Minibinder designs against a bacterial polymerase nucleotidyl transferase domain-containing protein

The target is a bacterial polymerase nucleotidyl transferase domain-containing protein.

Target sequence: MRRSKLQESILSMVEMKRIEALGRQIADRFRPERIILFGSYANGQPTEDSDVDLLVILPFEGYPFRVASAILSATNPDFAVDVLARTPEQIEQRLALGNDFIQEILEQGKVLHEATNAGMGK

Starting binder sequence: HHFDLLEEFKELMIFFLEIVESGEPSEKTISSLFNAIATYVFNRAEEMDDDDDSGEKEEVYRRLDNFEVLKMFFKHSGDSEKALRKFERFLQ

Folding the sequences together gives this model.
Amino acid sequence: MRRSKLQESILSMVEMKRIEALGRQIADRFRPERIILFGSYANGQPTEDSDVDLLVILPFEGYPFRVASAILSATNPDFAVDVLARTPEQIEQRLALGNDFIQEILEQGKVLHEATNAGMGK
Amino acid sequence: HHFDLLEEFKELMIFFLEIVESGEPSEKTISSLFNAIATYVFNRAEEMDDDDDSGEKEEVYRRLDNFEVLKMFFKHSGDSEKALRKFERFLQ
């Protein structure tokens, strides 16, 4: 009974359920507006050397690098994760400049978490 | 003359570029090299005097933010020449 090479390749990667569990940990601890999975794990071509790439959009003061470090320290994942932390205002500023990278994440990424939109009425 | 950390950061970024260009490094390698450089520079900036009115500390932090964006271009861009052009603008 041998699995296909495709099945074995899928089983050697970080499982989506573990990525989703990490998303819930971040959501519970930091209450972001949104968490978006991007990069190889969102676009279907990860390797053993690929990071799990997360854009975490949340209000904060201070430096994004320190916020990303705090998120990783608090959740302590046992697989490779790269966190990009940005405020909603920083996202809007980058989109207004026509930054292809941020726009691409928002268009092609997989939303793992999204807070309720308080300003949408009802 | 008083910008030793800024000059050191520039040298570390050139080293980062040399590593990234010299082969086809994995995403983990790019992320690890970025984290090592960024953590070192950030910790050095944290040691700088808060009373410094030259703006050096703030400029270091601003450059760290730009370096984070540059790292993402190298990790996810299939076009290394496009990433190099953005890197050159950052160095100016």

Every structure and outcome here is a computed view of the interface, and none comes from a lab measurement.

The first design combines E27M+Y61L. Glu27, in the binder's second helix, touches the target's Ser50 and hydrogen-bonds to the backbone of Asp51, close to the negative charges of Asp51 and Asp53. Binder Tyr61, in the third helix, rests against the target's Tyr63. The pair is predicted to be strongly deleterious, and the starting binder remains the current lead. No reliable binding arrangement emerges. Losing a polar contact or an aromatic one could be responsible, and the two cannot be separated.

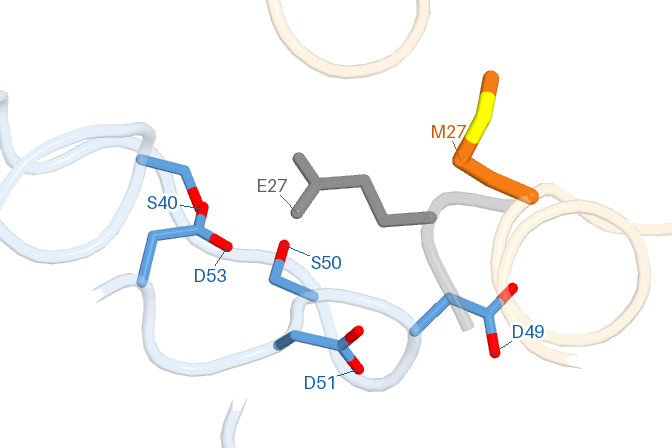
E27M beside target Ser50, Asp51 and Asp53, with the old side chain in gray, the new one in orange and target residues in blue. The close-ups each come from a single predicted structure, whose polar contacts are dashed; some don't hold up in repeat predictions, and the text doesn't count them.

E68D shortens a glutamate in the binder's third helix that lies against the target's Leu84 and forms a salt bridge with Arg86. This replacement is expected to reduce affinity and is not kept. The model cannot place the binder with confidence. Since aspartate has the same charge, the likely problem is reach.

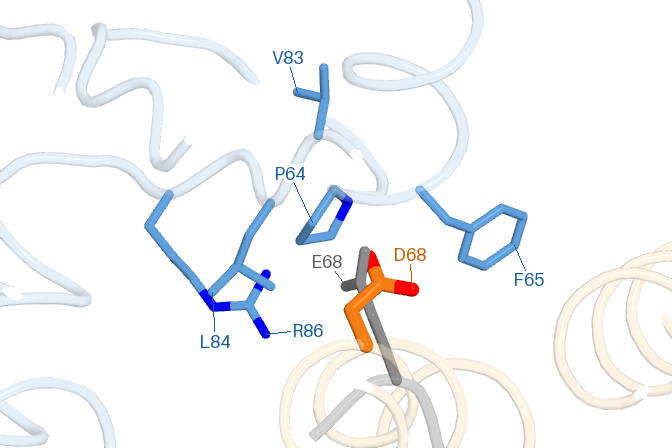
E68D with target Phe65, Leu84 and Arg86.

In N35R, the residue replaced is a second-helix asparagine that only grazes the target's Phe65. The change is predicted to be beneficial, and this design becomes the current lead. Arg35 lies against Phe65, probably because its long side chain can cover a ring that asparagine hardly reaches. Elsewhere, binder Phe90 gains contact with target Arg94, while binder His76 leaves target Phe38.

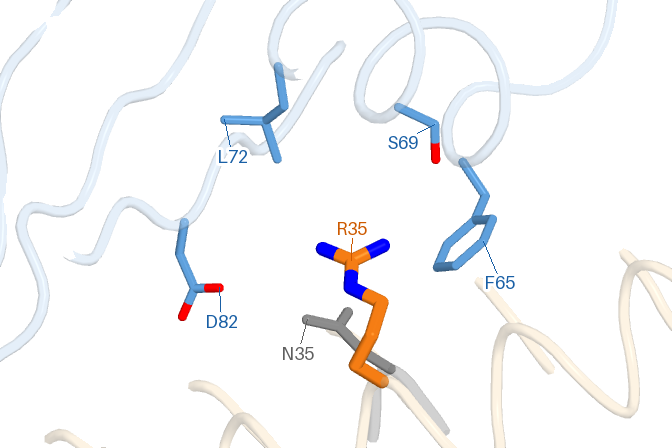
N35R with target Phe65, Ser69 and Leu72.

E27R+E46M replaces two glutamates of the binder's second helix. Glu27 contacts the target's Ser50 and Asp51, and Glu46 forms a salt bridge with its Arg66. Affinity is expected to fall, so neither is adopted. Arg27 only brushes the acidic loop despite its complementary charge, and Met46 makes no lasting contact. The lost hydrogen bond and the lost salt bridge are both plausible causes.

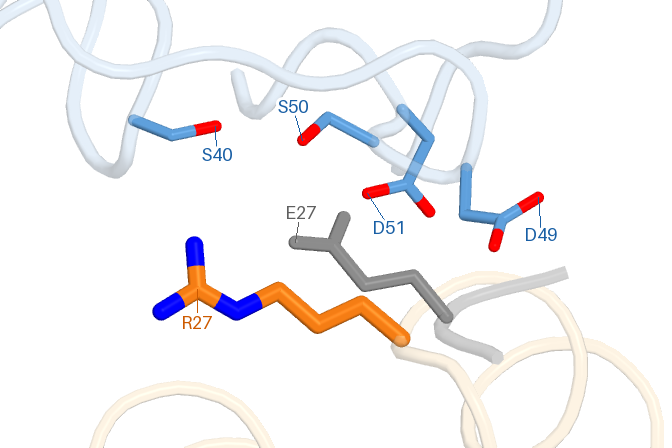
E27R with target Asp49, Ser50 and Asp51.

E27F puts an aromatic ring in place of the same binder glutamate, next to the target's Ser50 and Asp51. The prediction is that this is deleterious, and the current lead stands. Phe27 finds no stable partner, and binder His76 loses its hydrogen bond to target Asp53. This polar loop appears to offer little to a hydrophobic ring, even though the replacement removes a charge repulsion.

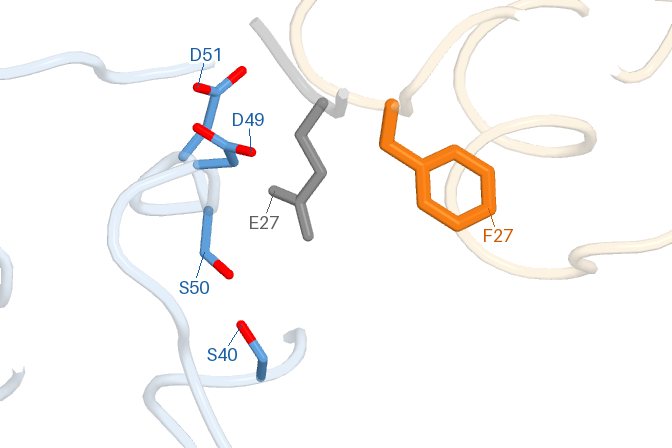
E27F with target Ser40, Asp49, Ser50 and Asp51.

F73W enlarges a ring in the binder's third helix that sits against the target's Phe101. It is predicted to be neutral and is not carried forward. Trp73 meets the same partner, while binder Lys28 picks up target Ala80 and binder Phe90 loses target Arg94. Either aromatic side chain seems able to do the job.

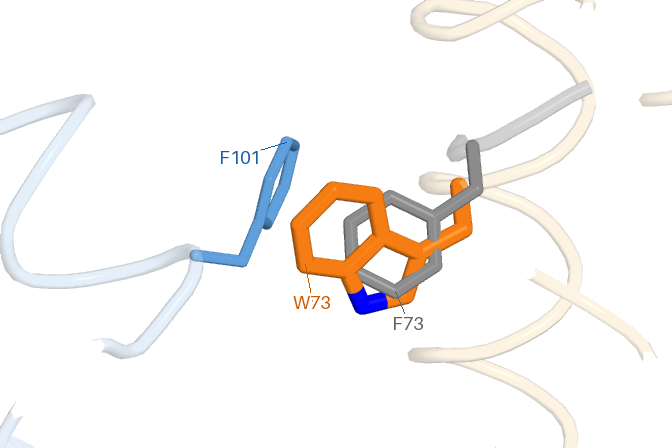
F73W with target Phe101.

E68H exchanges the binder glutamate that touches target Leu84 and pairs with Arg86 for a histidine. This is expected to enhance affinity greatly, and the design takes over as the current lead. His68 fits against the target's Phe65, Asp82 and Leu84 and hydrogen-bonds to Asp82, while binder Asp65 takes up the salt bridge with Arg86. A ring that can both pack and donate a hydrogen bond probably suits this mixed hydrophobic and acidic surface better than either carboxylate does.

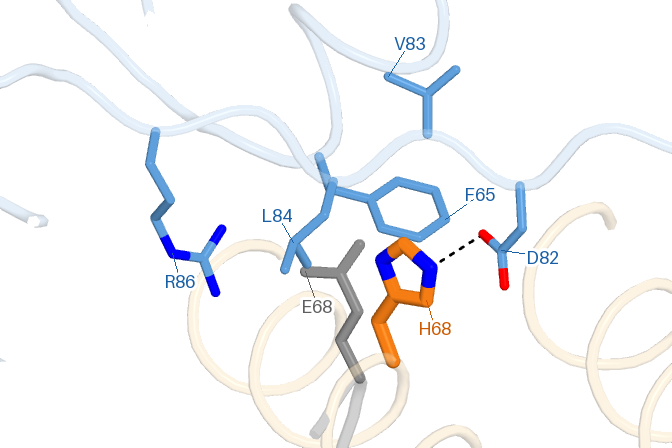
E68H with target Phe65, Asp82, Leu84 and Arg86.

F42Y adds a hydroxyl to a ring in the binder's second helix that lies across the target's Phe65, Arg66 and Ser69. Predicted to be deleterious, it is set aside. Tyr42 has the same partners, so its own contacts do not explain the result. The hydroxyl may nudge the interface, since binder Ala38 leaves target Phe65 and binder Arg89 loses a salt bridge with target Asp100.

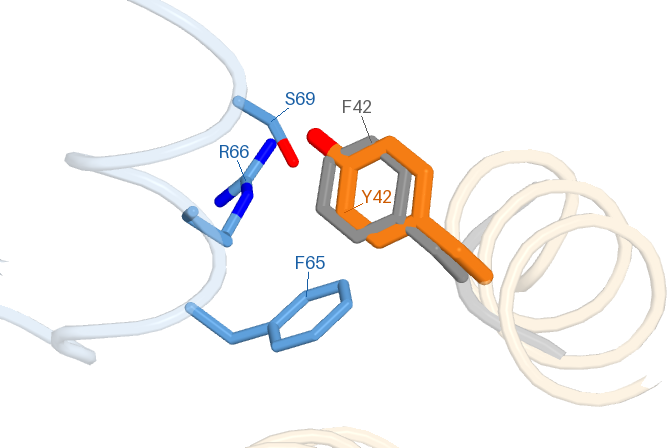
F42Y with target Phe65, Arg66 and Ser69.

With M72I, a branched side chain replaces a methionine in the binder's third helix that contacts the target's Phe38, Asp82 and Phe101. The model predicts a beneficial effect, making this the current lead. Ile72 retains both phenylalanines and trades Asp82 for Leu84, and binder Tyr61 gains a hydrogen bond to target Arg66. The compact, less flexible isoleucine likely fits this hydrophobic patch more closely.

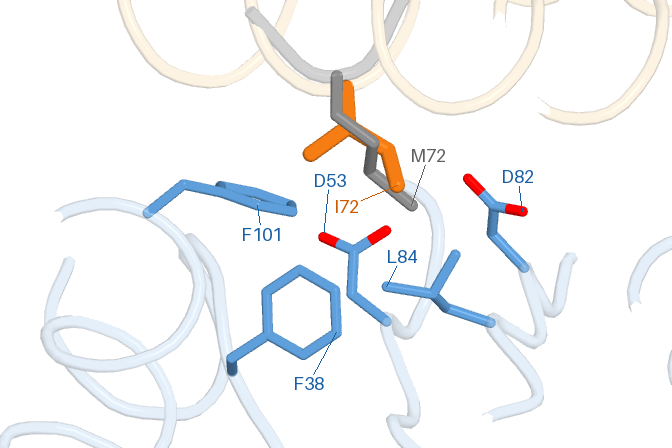
M72I with target Phe38, Asp82, Leu84 and Phe101.

E46D+V69E shortens the binder glutamate paired with target Arg66 and puts a charge on binder position 69, where a third-helix valine touches target Phe101. Together they are expected to reduce affinity sharply, and both are dropped. Asp46 hardly reaches Arg66. Glu69 forms salt bridges with the target's Arg86 and Arg94, but binder Phe90 loses Arg94 and binder Tyr61 loses its hydrogen bond to Arg66. The new charge pairs apparently do not make up for these losses.

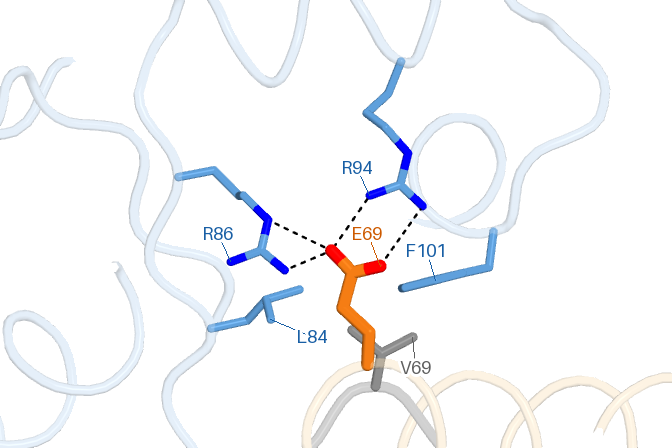
V69E with target Leu84, Arg86, Arg94 and Phe101.

The next design makes V69E alone, again replacing the binder valine beside target Phe101. It is predicted to be deleterious, though less so than the pair, and the current lead is unchanged. The same salt bridges form, yet binder Phe73 comes off Phe101, and the Phe90 and Tyr61 contacts are lost as before. A charge here probably disturbs the hydrophobic packing around Phe101. The milder outcome suggests that E46D adds a cost of its own in the pair.

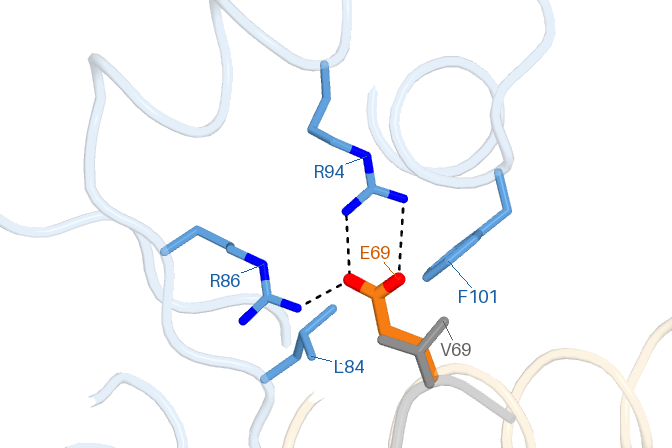
V69E as a single replacement, with target Arg86, Arg94 and Phe101.

F73Q swaps the binder ring that meets target Phe101 for a polar amide. Lower affinity is expected, and Phe73 stays. Gln73 still touches Phe101, but binder Phe90 slips off target Arg94 and binder Tyr61 loses its hydrogen bond to target Arg66. Given that tryptophan is tolerated, this position seems to need a broad aromatic face.

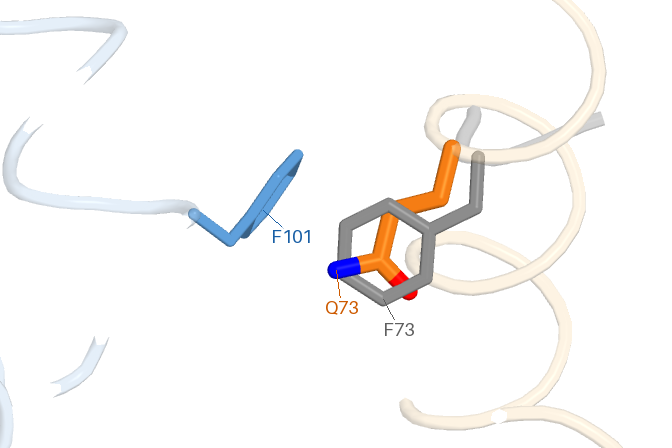
F73Q with target Phe101.

F34L alters a phenylalanine in the binder's second helix that, in the current lead, makes only glancing contact with target Phe65. The replacement is predicted to be highly deleterious and is discarded. Leu34 has no persistent target contact, binder Glu27 loses target Ser50, and binder His68 shifts its hydrogen bond from target Asp82 to the backbone of Val83. So light a direct contact hardly explains so large an effect, and Phe34 may instead help hold the binder's helices in position.

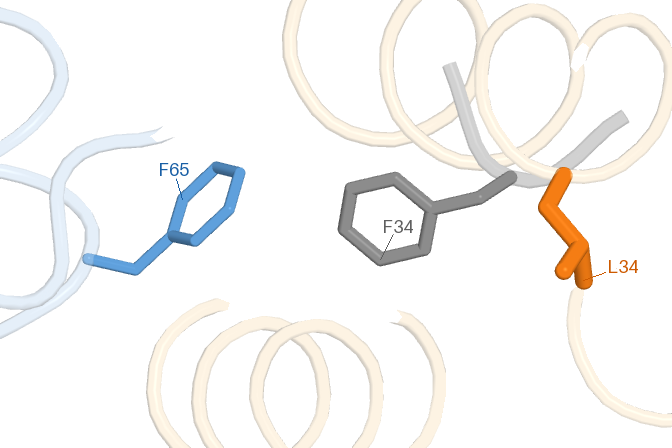
F34L with target Phe65.

I72P places proline in the binder's third helix, where isoleucine sits among the target's Phe38, Leu84 and Phe101. A large loss of affinity is expected, so Ile72 is retained. The prediction yields no dependable complex. Proline lacks the backbone hydrogen that a helix needs, so it probably distorts this helix as well as removing hydrophobic bulk.

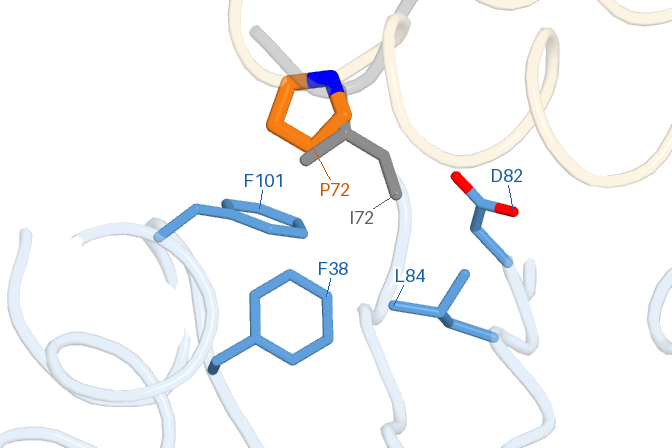
I72P laid onto the earlier design's pose, with target Phe38, Leu84 and Phe101.

T39Y+K71H changes both of the binder's main interface helices. Thr39 has no consistent contact with the target, whereas Lys71 forms salt bridges with its Asp51 and Asp82. The combination is predicted to be beneficial, and both replacements enter the current lead. Tyr39 reaches target Phe65, His71 only skims Asp82, and binder Arg35 gains a hydrogen bond to the backbone of target Val81. Added aromatic packing may outweigh the lost salt bridges, but this design cannot assign credit to either replacement.

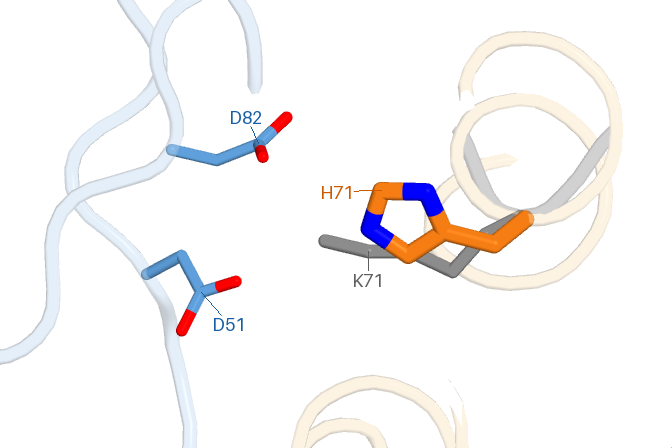
K71H with target Asp51 and Asp82.

E27Q removes the charge from binder Glu27, which now touches the target's Asp49 and Ser50, hydrogen-bonds to Ser50 and lies near Asp53. The predicted effect is neutral, and the current lead keeps its glutamate. Gln27 makes only faint contact with the loop. Relief from repulsion may offset the lost hydrogen bond. Considering the other replacements here, a polar side chain of about this size seems to matter more than a negative charge.

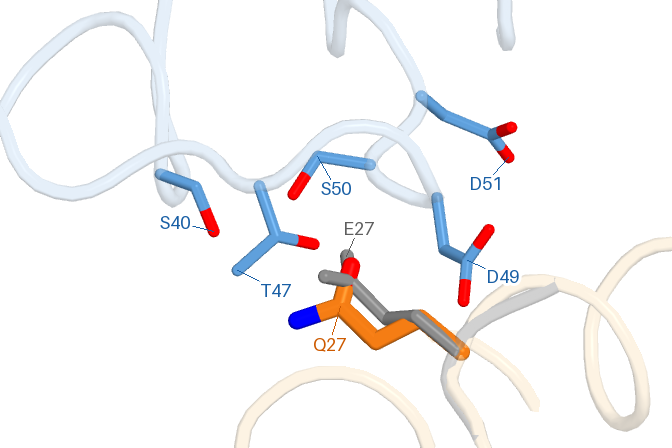
E27Q with target Ser40, Asp49, Ser50 and Asp51.

Y39S trims the binder tyrosine that lies against target Phe65 down to a serine. This is expected to reduce affinity substantially and is not taken up. Ser39 falls short of the target, and the hydrogen bonds from binder Arg35 and His68 to the target backbone at Val81 and Val83 disappear. The ring therefore seems to steady this region, which supports a role for Tyr39 in the earlier gain without showing what K71H contributes.

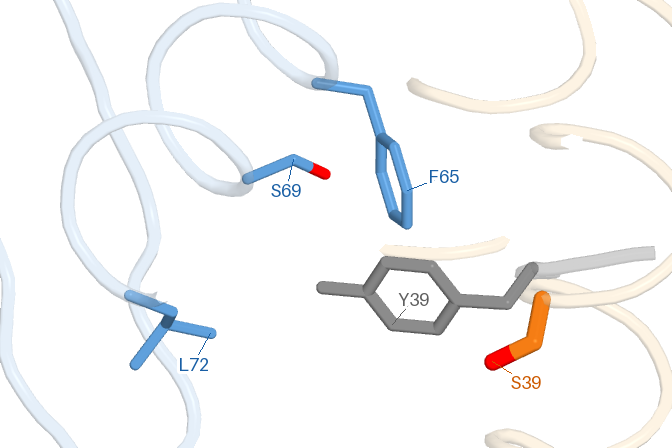
Y39S with target Phe65, Ser69 and Leu72.

F90P replaces a phenylalanine in the binder's fourth helix that rests on the target's Arg94 and Phe101 and hydrogen-bonds to Arg94 through its backbone. The outcome is predicted to be deleterious, leaving the current lead in place. Pro90 holds no contact with the target, and binder His68 loses its bond to the backbone of target Val83. Removal of the ring is a likely cause, perhaps along with distortion of the helix end.

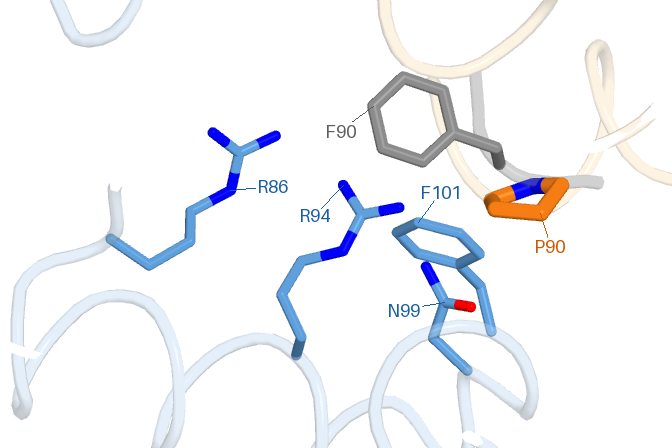
F90P with target Arg86, Arg94 and Phe101.

The best design overall carries N35R+T39Y+E68H+K71H+M72I. It is expected to have much higher affinity than the starting binder, and its interface is modelled with confidence.

Final binder sequence: HHFDLLEEFKELMIFFLEIVESGEPSEKTISSLFRAIAYYVFNRAEEMDDDDDSGEKEEVYRRLDNFHVLHIFFKHSGDSEKALRKFERFLQ

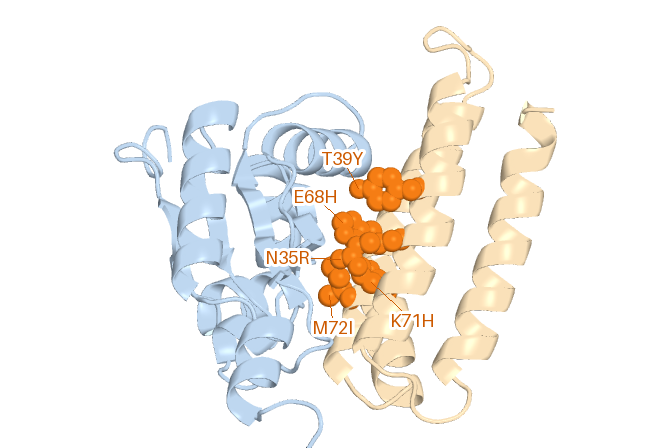
The whole final complex, with the target in pale blue, the binder in pale orange and side chains that differ from the start as orange spheres.

The predictions favor a binder that covers two hydrophobic areas of this target. Around the target's Phe65, they favor aromatic rings at binder positions 39 and 42, with plain phenylalanine at 42, and a histidine at 68 that also packs against Leu84 and hydrogen-bonds to Asp82 and the Val83 backbone. Around the target's Phe38, Leu84 and Phe101, they favor isoleucine at binder position 72, a nonpolar residue such as valine at 69, and aromatic rings at 73 and 90. Binder Phe34 is worth keeping despite its scant direct contact.

Polar contacts frame these areas. In the modelled complex, binder Arg35 reaches the target's Asp51 and Val81 backbone, and binder Lys75 and His76 engage the acidic cluster of Asp51, Asp53 and Asp82, although positions 75 and 76 are never varied. Binder Asp65 pairs with target Arg86. The predictions also favor a full-length glutamate at binder position 46 for target Arg66, and glutamate or glutamine at 27. They argue against proline in the contacting helices, a hydrophobic ring facing the acidic loop, shorter side chains at 39 or 68, and polar or charged replacements beside Phe101, even when these create new salt bridges.